Biochemist: The target is a TIGR03618 family F420-dependent PPOX class oxidoreductase from Chloroflexota: MTTLDDLDGLLGQNNVVVFTTFRRDGMPQQSLVTVGKMDGGLAFTTRSRNAKAYNLARDPRCAIMLVKPDNRGFAVLDGKAEVQGPHNSDAESLRLRLREVYRIAAGKEHPDWDEYDRVMLEQGRVAVLLRPDRIFARNA

The starting binder is a nanobody: QVQLQESGGGLVQAGGSLRLSCAASGNTFSIYGIGWYRQAPGKEREFVAAIFRSGRTKYADSVKGRFTISRDNAKNTVYLQMNSLKPEDTAVYYCASLFDDYWGQGTQVTVSS

Co-folded model of the target and the binder:
């Protein structure tokens, strides 16, 4: 049984991953996101006006696919996203959460955290966390 | 979508100067901020300098007083003027958007002693 921690090596090689949500018509909408391991799952931030954010507000089902650099192995995580934004979080908690997601996903400090906070607020950024219900891996 | 293209790298003697350019396609240049990072062989990528939409700048301590970041909005280009170069400045230099995960391919700077 593959656990999230079993994927640390793969995430260390490449943490830009395919993220899948579902449109109203049921077709997948896929995009690249940069993730970090957080709270027993994978987290990233996105603008509240992006298609993936709208899709998750309607239907929290989602998937993440990680692919090895040699394209010969992969892992797929699926479950329901938890979205933290202004509608369900106080401003201070959201501000700190967005910073922490950046720190973990980018693997570094932002060069100007005050400016980061201003831009995140201007963009209407939300934090997305997928704690997977299932992990399927092959040659990972 | 945003593409970033670095140029201006090369070989230079210690004490010399180089100017790096980062040309942006699309509107990344005018939206939030562009920065320079560098990576020497076997080392982690490190922050060098940033310029934000407001025109405010920030520098790593190791380059303050020697490097100047600037921008030309008409050309959608950010520059890194590097003066008083030292062998420890040898690295691949990358420009990157500071708020969206876009990176250039890098340009090599080699400073000989």
């Amino acid at each position: 049984m593959t656990t999230l921690d079993d994927l640390d090596g793969l995430l260390g090689q490449n943490n830009v991953v395919v993220f899948t949500t579902f449109r109203r018509d049921g077709m997948p909408q896929q995009s690249l996101v940069t993730v970090g391991k957080m709270d027993g799952g994978l987290a990233f931030t996105t603008r509240s006006r992006n298609a993936k954010a709208y899709n998750l507000a309607r239907d929290p089902r989602c998937a993440i696919m990680l692919v090895k650099p040699d394209n010969r192995g992969f892992a797929v995580l699926d479950g329901k996203a938890e979205v933290q934004g202004p509608h369900n979080s106080d401003a201070e908690s959201l501000r700190l959460r967005l910073r922490e997601v950046y720190r973990i996903a980018a693997g570094k400090e932002h060069p100007d955290w005050d400016e980061y906070d201003r831009v995140m607020l201007e963009q209407g950024r939300v934090a997305v966390l997928l704690r997977p219900d299932r992990i399927f891996a092959r040659n990972a | 979508q945003v593409q970033l293209q670095e140029s201006g790298g090369g070989l230079v003697q210690a004490g010399g100067s180089l100017r790096l350019s980062c040309a942006a396609s699309g509107n990344t240049f005018s939206i939030y901020g562009i920065g320079w990072y560098r990576q020497a062989p076997g080392k982690e990528r490190e922050f060098v300098a940033a310029i934000f939409r407001s025109g405010r700048t920030k520098y790593a301590d190791s380059v303050k007083g020697r490097f100047t970041i600037s921008r030309d909005n008409a050309k959608n280009t950010v520059y890194l003027q590097m003066n008083s170069l030292k062998p420890e400045d040898t690295a691949v230099y990358y420009c990157a958007s500071l708020f969206d995960d876009y990176w250039g391919q890098g340009t090599q700077v080699t400073v000989s002693s």

Numbering each chain sequentially, without an antibody scheme, how does it sit?

Structural biologist: The structures and binding changes here are all computed, not measured. In the binder's CDR3, Phe99 lies against a target helix, Asp100 forms salt bridges with target Arg47 and Arg125, and Asp101 reaches target Thr34. CDR2 meets the target's acidic Asp112, Glu115 and Glu122, while Tyr32 in CDR1 rests on target Val119 and Glu122.

Biochemist: The first variant combines Phe52 to Tyr with Asp101 to Phe. Phe52 touches target Asp112 and Glu115, and Asp101 hydrogen-bonds to target Thr34. How does binding compare with the start?

Structural biologist: It is predicted to be tighter, making this the working design. Tyr52 adds a hydrogen bond to Asp112, and Phe101 lies against target Thr34, Tyr102, Ala105 and Ala106, although binder Asp100 loses its bridge to target Arg47. Covering that largely nonpolar patch plausibly helps, but this variant cannot separate the two substitutions.

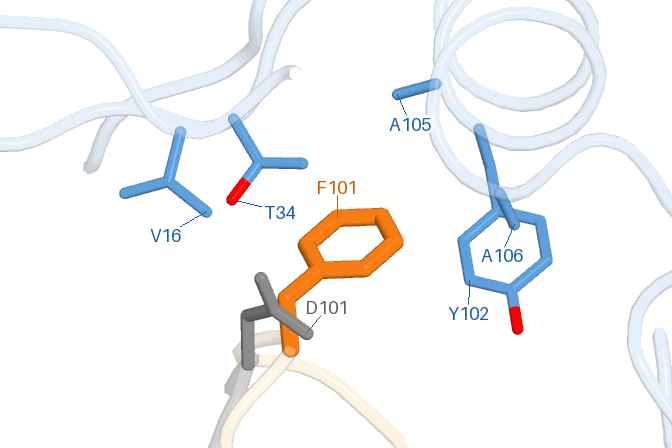
Asp101 to Phe near target Thr34, Tyr102, Ala105 and Ala106, with the old side chain gray, the new one orange and target residues blue. The close-ups each come from a single predicted structure, whose polar contacts are dashed; the description keeps to bonds found in a majority of the models.

Biochemist: With Phe101 on that patch, what does Phe101 to Glu do to complex formation?

Structural biologist: It is predicted to be strongly disfavored. Glutamate gains a hydrogen bond to target Tyr102 and a salt bridge with target Lys108, but these probably cannot repay losing the ring and partly burying a charge.

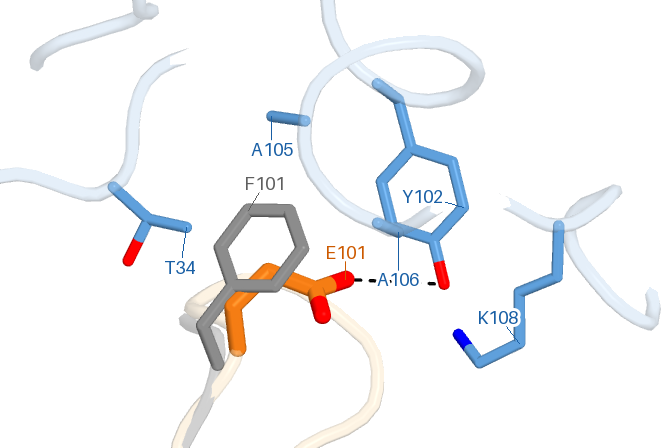
Phe101 to Glu beside target Thr34, Tyr102, Ala106 and Lys108.

Biochemist: Binder Phe99 now touches target His110, Glu115, Tyr116, Val119 and Met120. Does Phe99 to Tyr tighten binding?

Structural biologist: No, predicted binding is much weaker. Tyrosine hydrogen-bonds to Glu115 but loses His110, Tyr116 and Met120. The pocket apparently cannot take the hydroxyl without displacing the ring.

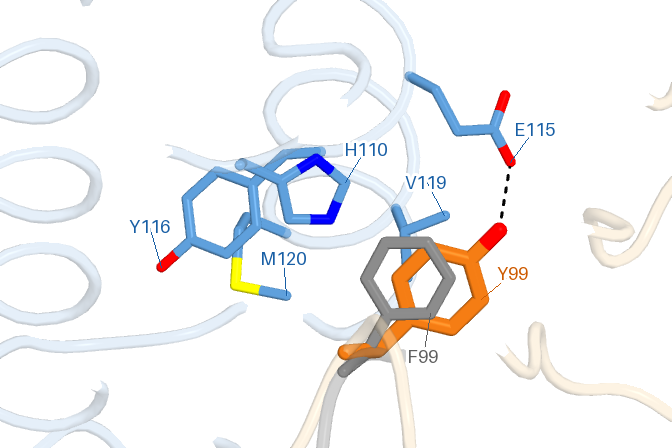
Phe99 to Tyr among target His110, Glu115, Tyr116, Val119 and Met120.

Biochemist: Binder Asp100 still pairs with target Arg125. How does the Asp100 to Gln variant bind?

Structural biologist: Far more weakly than the working design, by prediction. Glutamine finds no lasting partner on the target, suggesting that the negative charge is what suits this spot beside the arginine.

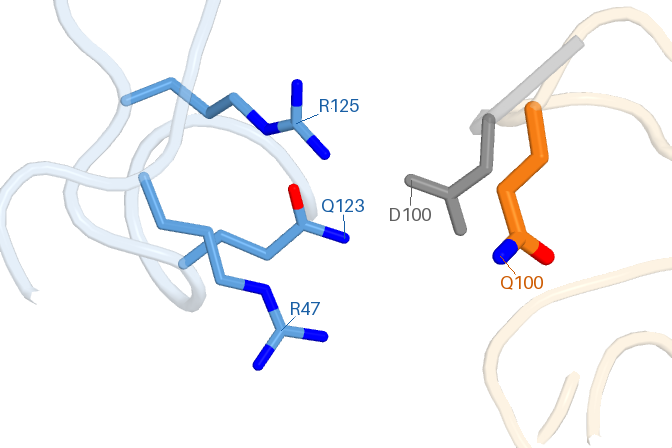
Asp100 to Gln near target Arg47, Gln123 and Arg125.

Biochemist: Back to Phe101, on target Thr34, Tyr102 and the two alanines. How does Phe101 to Gly affect complex formation?

Structural biologist: The complex is expected to be much less favorable. Glycine offers only a backbone hydrogen bond to Thr34. Together with the glutamate result, this suggests that the patch needs nonpolar bulk, beyond a mere absence of charge.

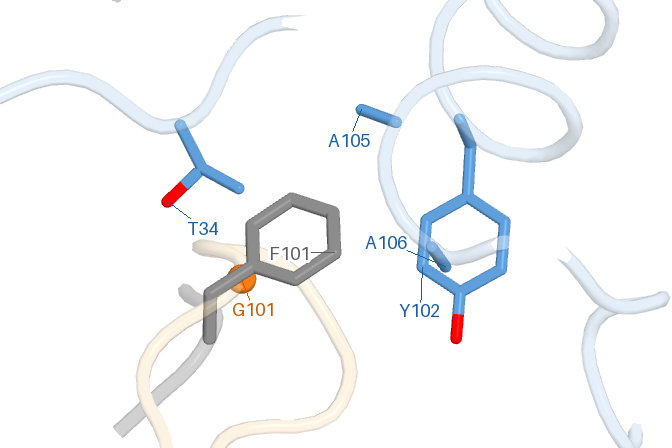
Phe101 to Gly beside target Thr34, Tyr102, Ala105 and Ala106.

Biochemist: In the working design, Tyr32 rests on target Val119 and Gln123. Does the Tyr32 to Ser variant bind more tightly?

Structural biologist: Yes, it is predicted to, and it becomes the working design. Serine still touches Val119 and hydrogen-bonds to Gln123. Target Arg47 gains a hydrogen bond to the backbone of binder Ser30 and recovers its bridge with binder Asp100. A smaller residue may let CDR1 settle closer.

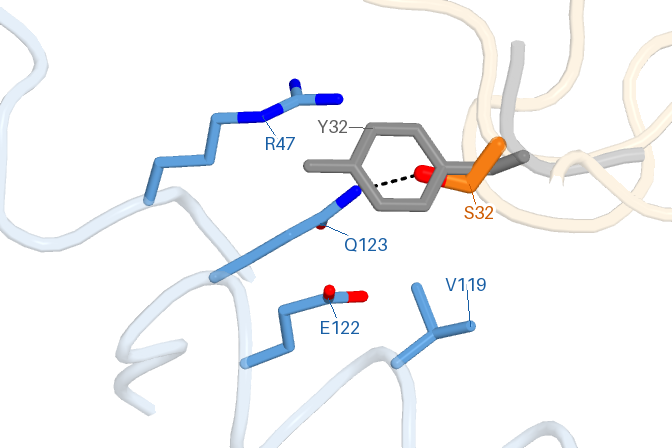
Tyr32 to Ser near target Arg47, Val119, Glu122 and Gln123.

Biochemist: Given that backbone bond to target Arg47, how does Ser30 to Arg compare?

Structural biologist: Modelled binding is about the same, so Ser30 stays. The bond survives, presumably because it needs no particular side chain. The new arginine also lies against Arg47, where like charges may offset the added contact.

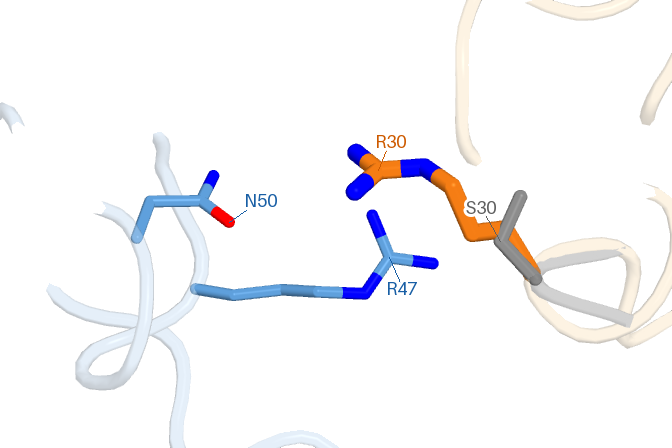
Ser30 to Arg beside target Arg47 and Asn50.

Biochemist: In CDR3, Leu98 makes a backbone hydrogen bond to target His110. What does Leu98 to Met mean for complex formation?

Structural biologist: It is predicted to be favored, and Met98 joins the working design. It keeps that bond and reaches target Pro111, although binder Lys58 loses its hydrogen bond to that proline's backbone. The longer, flexible side chain may fit better against the proline ring.

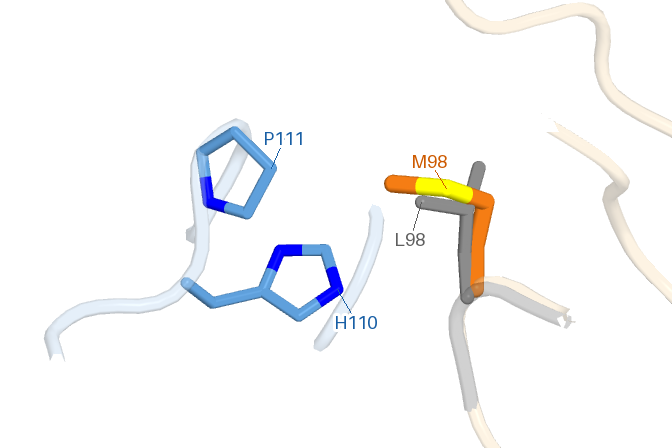
Leu98 to Met beside target His110 and Pro111.

Biochemist: Lys58, in CDR2, still touches target Asp112. Does Lys58 to Tyr strengthen binding?

Structural biologist: No, computed binding is far weaker. Tyrosine lies on target Pro111 instead, and binder Phe99 loses its backbone hydrogen bond to target Arg125. Removing a positive charge beside an acidic surface may be part of the cost.

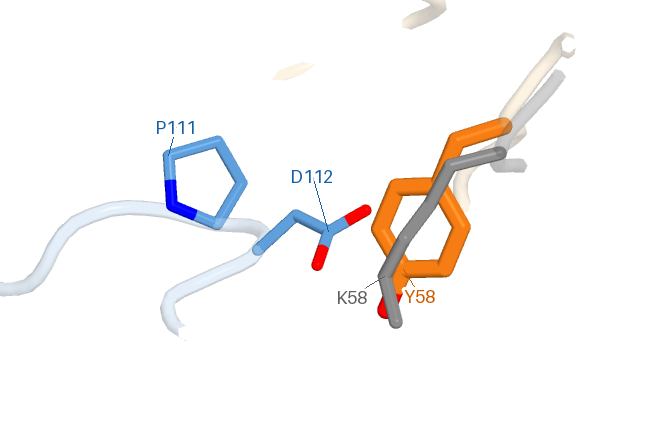
Lys58 to Tyr near target Pro111 and Asp112.

Biochemist: The working design's Phe99 has that backbone bond, with its ring in the pocket by target His110 and Tyr116. How does the Phe99 to Ala variant bind?

Structural biologist: Much more weakly, according to the prediction. Alanine only grazes the pocket, and binder Ser30 and Ser32 lose their target contacts. The ring probably both fills the space and helps seat the neighboring loop.

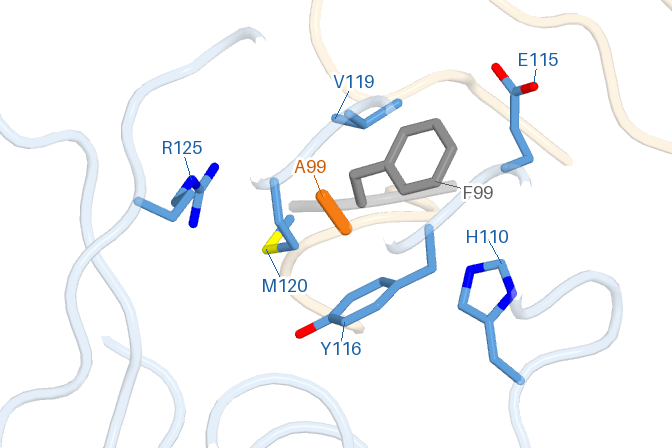
Phe99 to Ala among target His110, Tyr116, Val119 and Met120.

Biochemist: In the same pocket, how does Phe99 to Thr affect complex formation?

Structural biologist: It is predicted to be heavily disfavored. Threonine retains only target Val119 and Met120, and both binder Ser30 and Asp100 let go of target Arg47. A short, branched side chain seems unable to span the pocket.

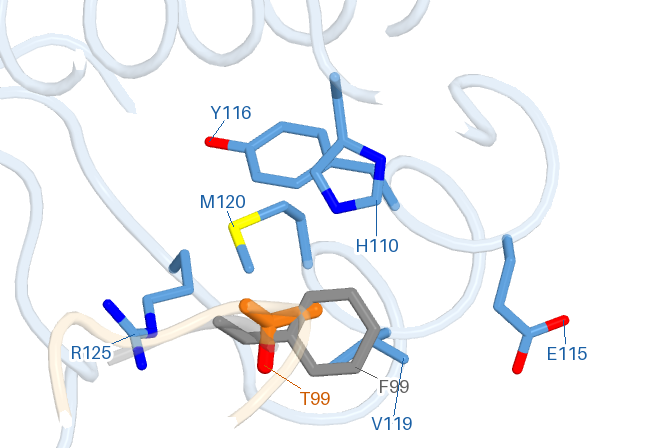
Phe99 to Thr among target His110, Tyr116, Val119 and Met120.

Biochemist: Take Phe99 to Ser in that pocket together with Phe101 to Ile on the target's alanine patch. Is binding tighter?

Structural biologist: No, it is expected to be far weaker. Isoleucine touches the same target residues as Phe101, while serine makes only glancing contact. The other substitutions at 99 make serine the likelier cause, but isoleucine's own effect is unresolved.

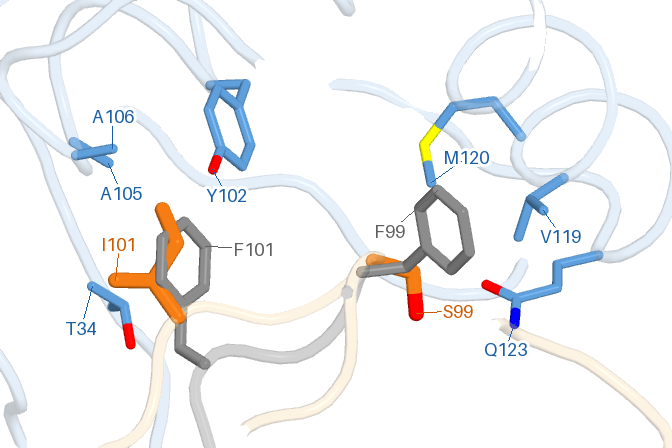
Phe99 to Ser and Phe101 to Ile near target Thr34, Tyr102, Ala105, Ala106, Val119 and Met120.

Biochemist: What about complex formation with Ser30 to Thr, at the backbone bond to target Arg47, plus Phe99 to Gln in the pocket?

Structural biologist: The prediction strongly disfavors it. Thr30 rests on Arg47 and moves its backbone bond to target Gln123, while Gln99 touches only target Met120. A polar amide is probably a poor replacement for the ring, though either substitution could contribute.

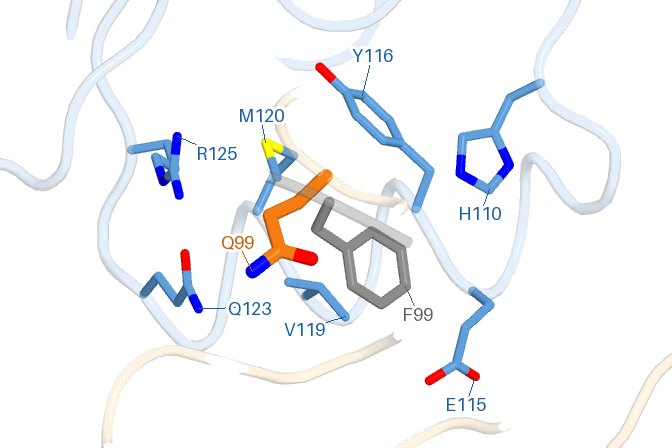
Phe99 to Gln among target His110, Tyr116, Met120 and Gln123.

Biochemist: Phe99 also borders target Glu115 in that pocket. Does Phe99 to Arg give tighter binding?

Structural biologist: No, the predicted outcome is far worse. No reliable bound arrangement emerges, so contacts cannot explain the result.

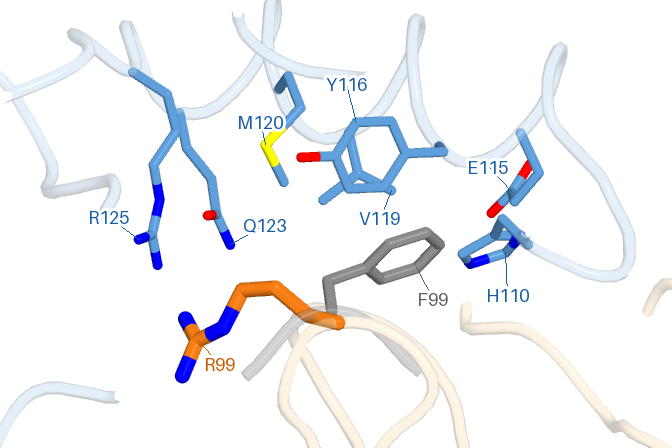
Phe99 to Arg near target His110, Glu115, Tyr116 and Arg125.

Biochemist: Binder Ser32 touches target Val119 and hydrogen-bonds to target Gln123. How does the Ser32 to Asn variant bind?

Structural biologist: It is predicted to bind much as the working design does, so Ser32 stays. Asparagine makes the same contacts, suggesting that either compact polar residue fits.

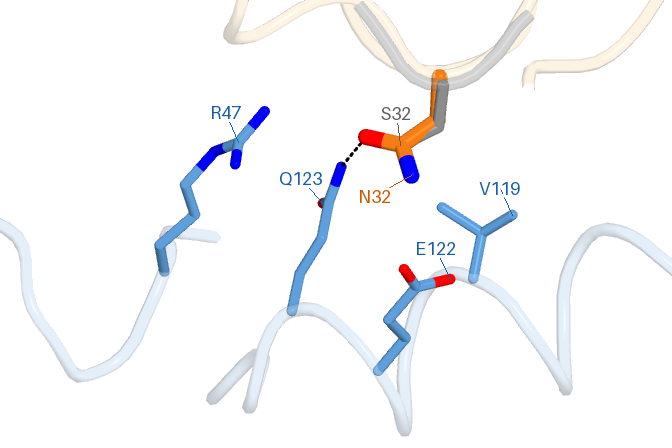
Ser32 to Asn near target Arg47, Val119, Glu122 and Gln123.

Biochemist: Which design is best overall?

Structural biologist: The one carrying Tyr32 to Ser, Phe52 to Tyr, Leu98 to Met and Asp101 to Phe. Its interface is modelled with confidence, and its predicted binding is far better than at the start. Its sequence is: QVQLQESGGGLVQAGGSLRLSCAASGNTFSISGIGWYRQAPGKEREFVAAIYRSGRTKYADSVKGRFTISRDNAKNTVYLQMNSLKPEDTAVYYCASMFDFYWGQGTQVTVSS

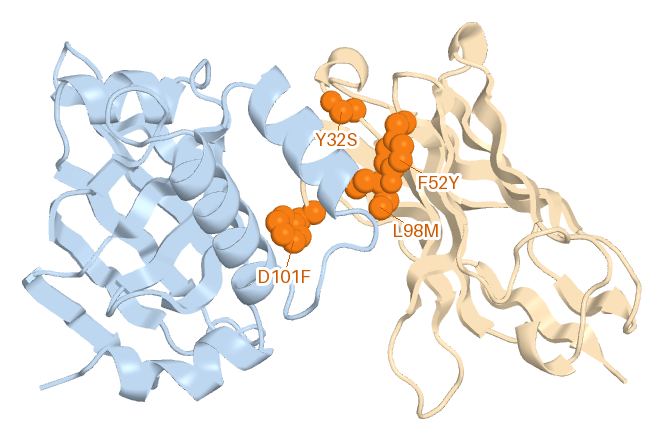
The final complex, with the target pale blue, the binder pale orange and side chains that differ from the start as orange spheres.

Biochemist: So what does this target want from a binder?

Structural biologist: The predictions favor a CDR3 with an acid between two hydrophobic rings. Binder Phe99 fills the pocket formed by target His110, Glu115, Tyr116, Val119 and Met120. Binder Asp100 pairs with target Arg47 and Arg125, and binder Phe101 covers target Thr34, Tyr102, Ala105 and Ala106.

Around that core, they favor methionine at 98 against target Pro111, a compact polar residue at 32 beside target Gln123, and lysine at 58 near target Asp112. Binder Tyr52 and Arg56 also engage that aspartate, though neither is varied alone, and position 30 tolerates arginine without gain.

They argue against neutralizing Asp100 with glutamine, putting glutamate or glycine at 101, or placing tyrosine at 58. Most consistently, they disfavor smaller, polar or charged replacements for Phe99, where even an added hydroxyl is costly.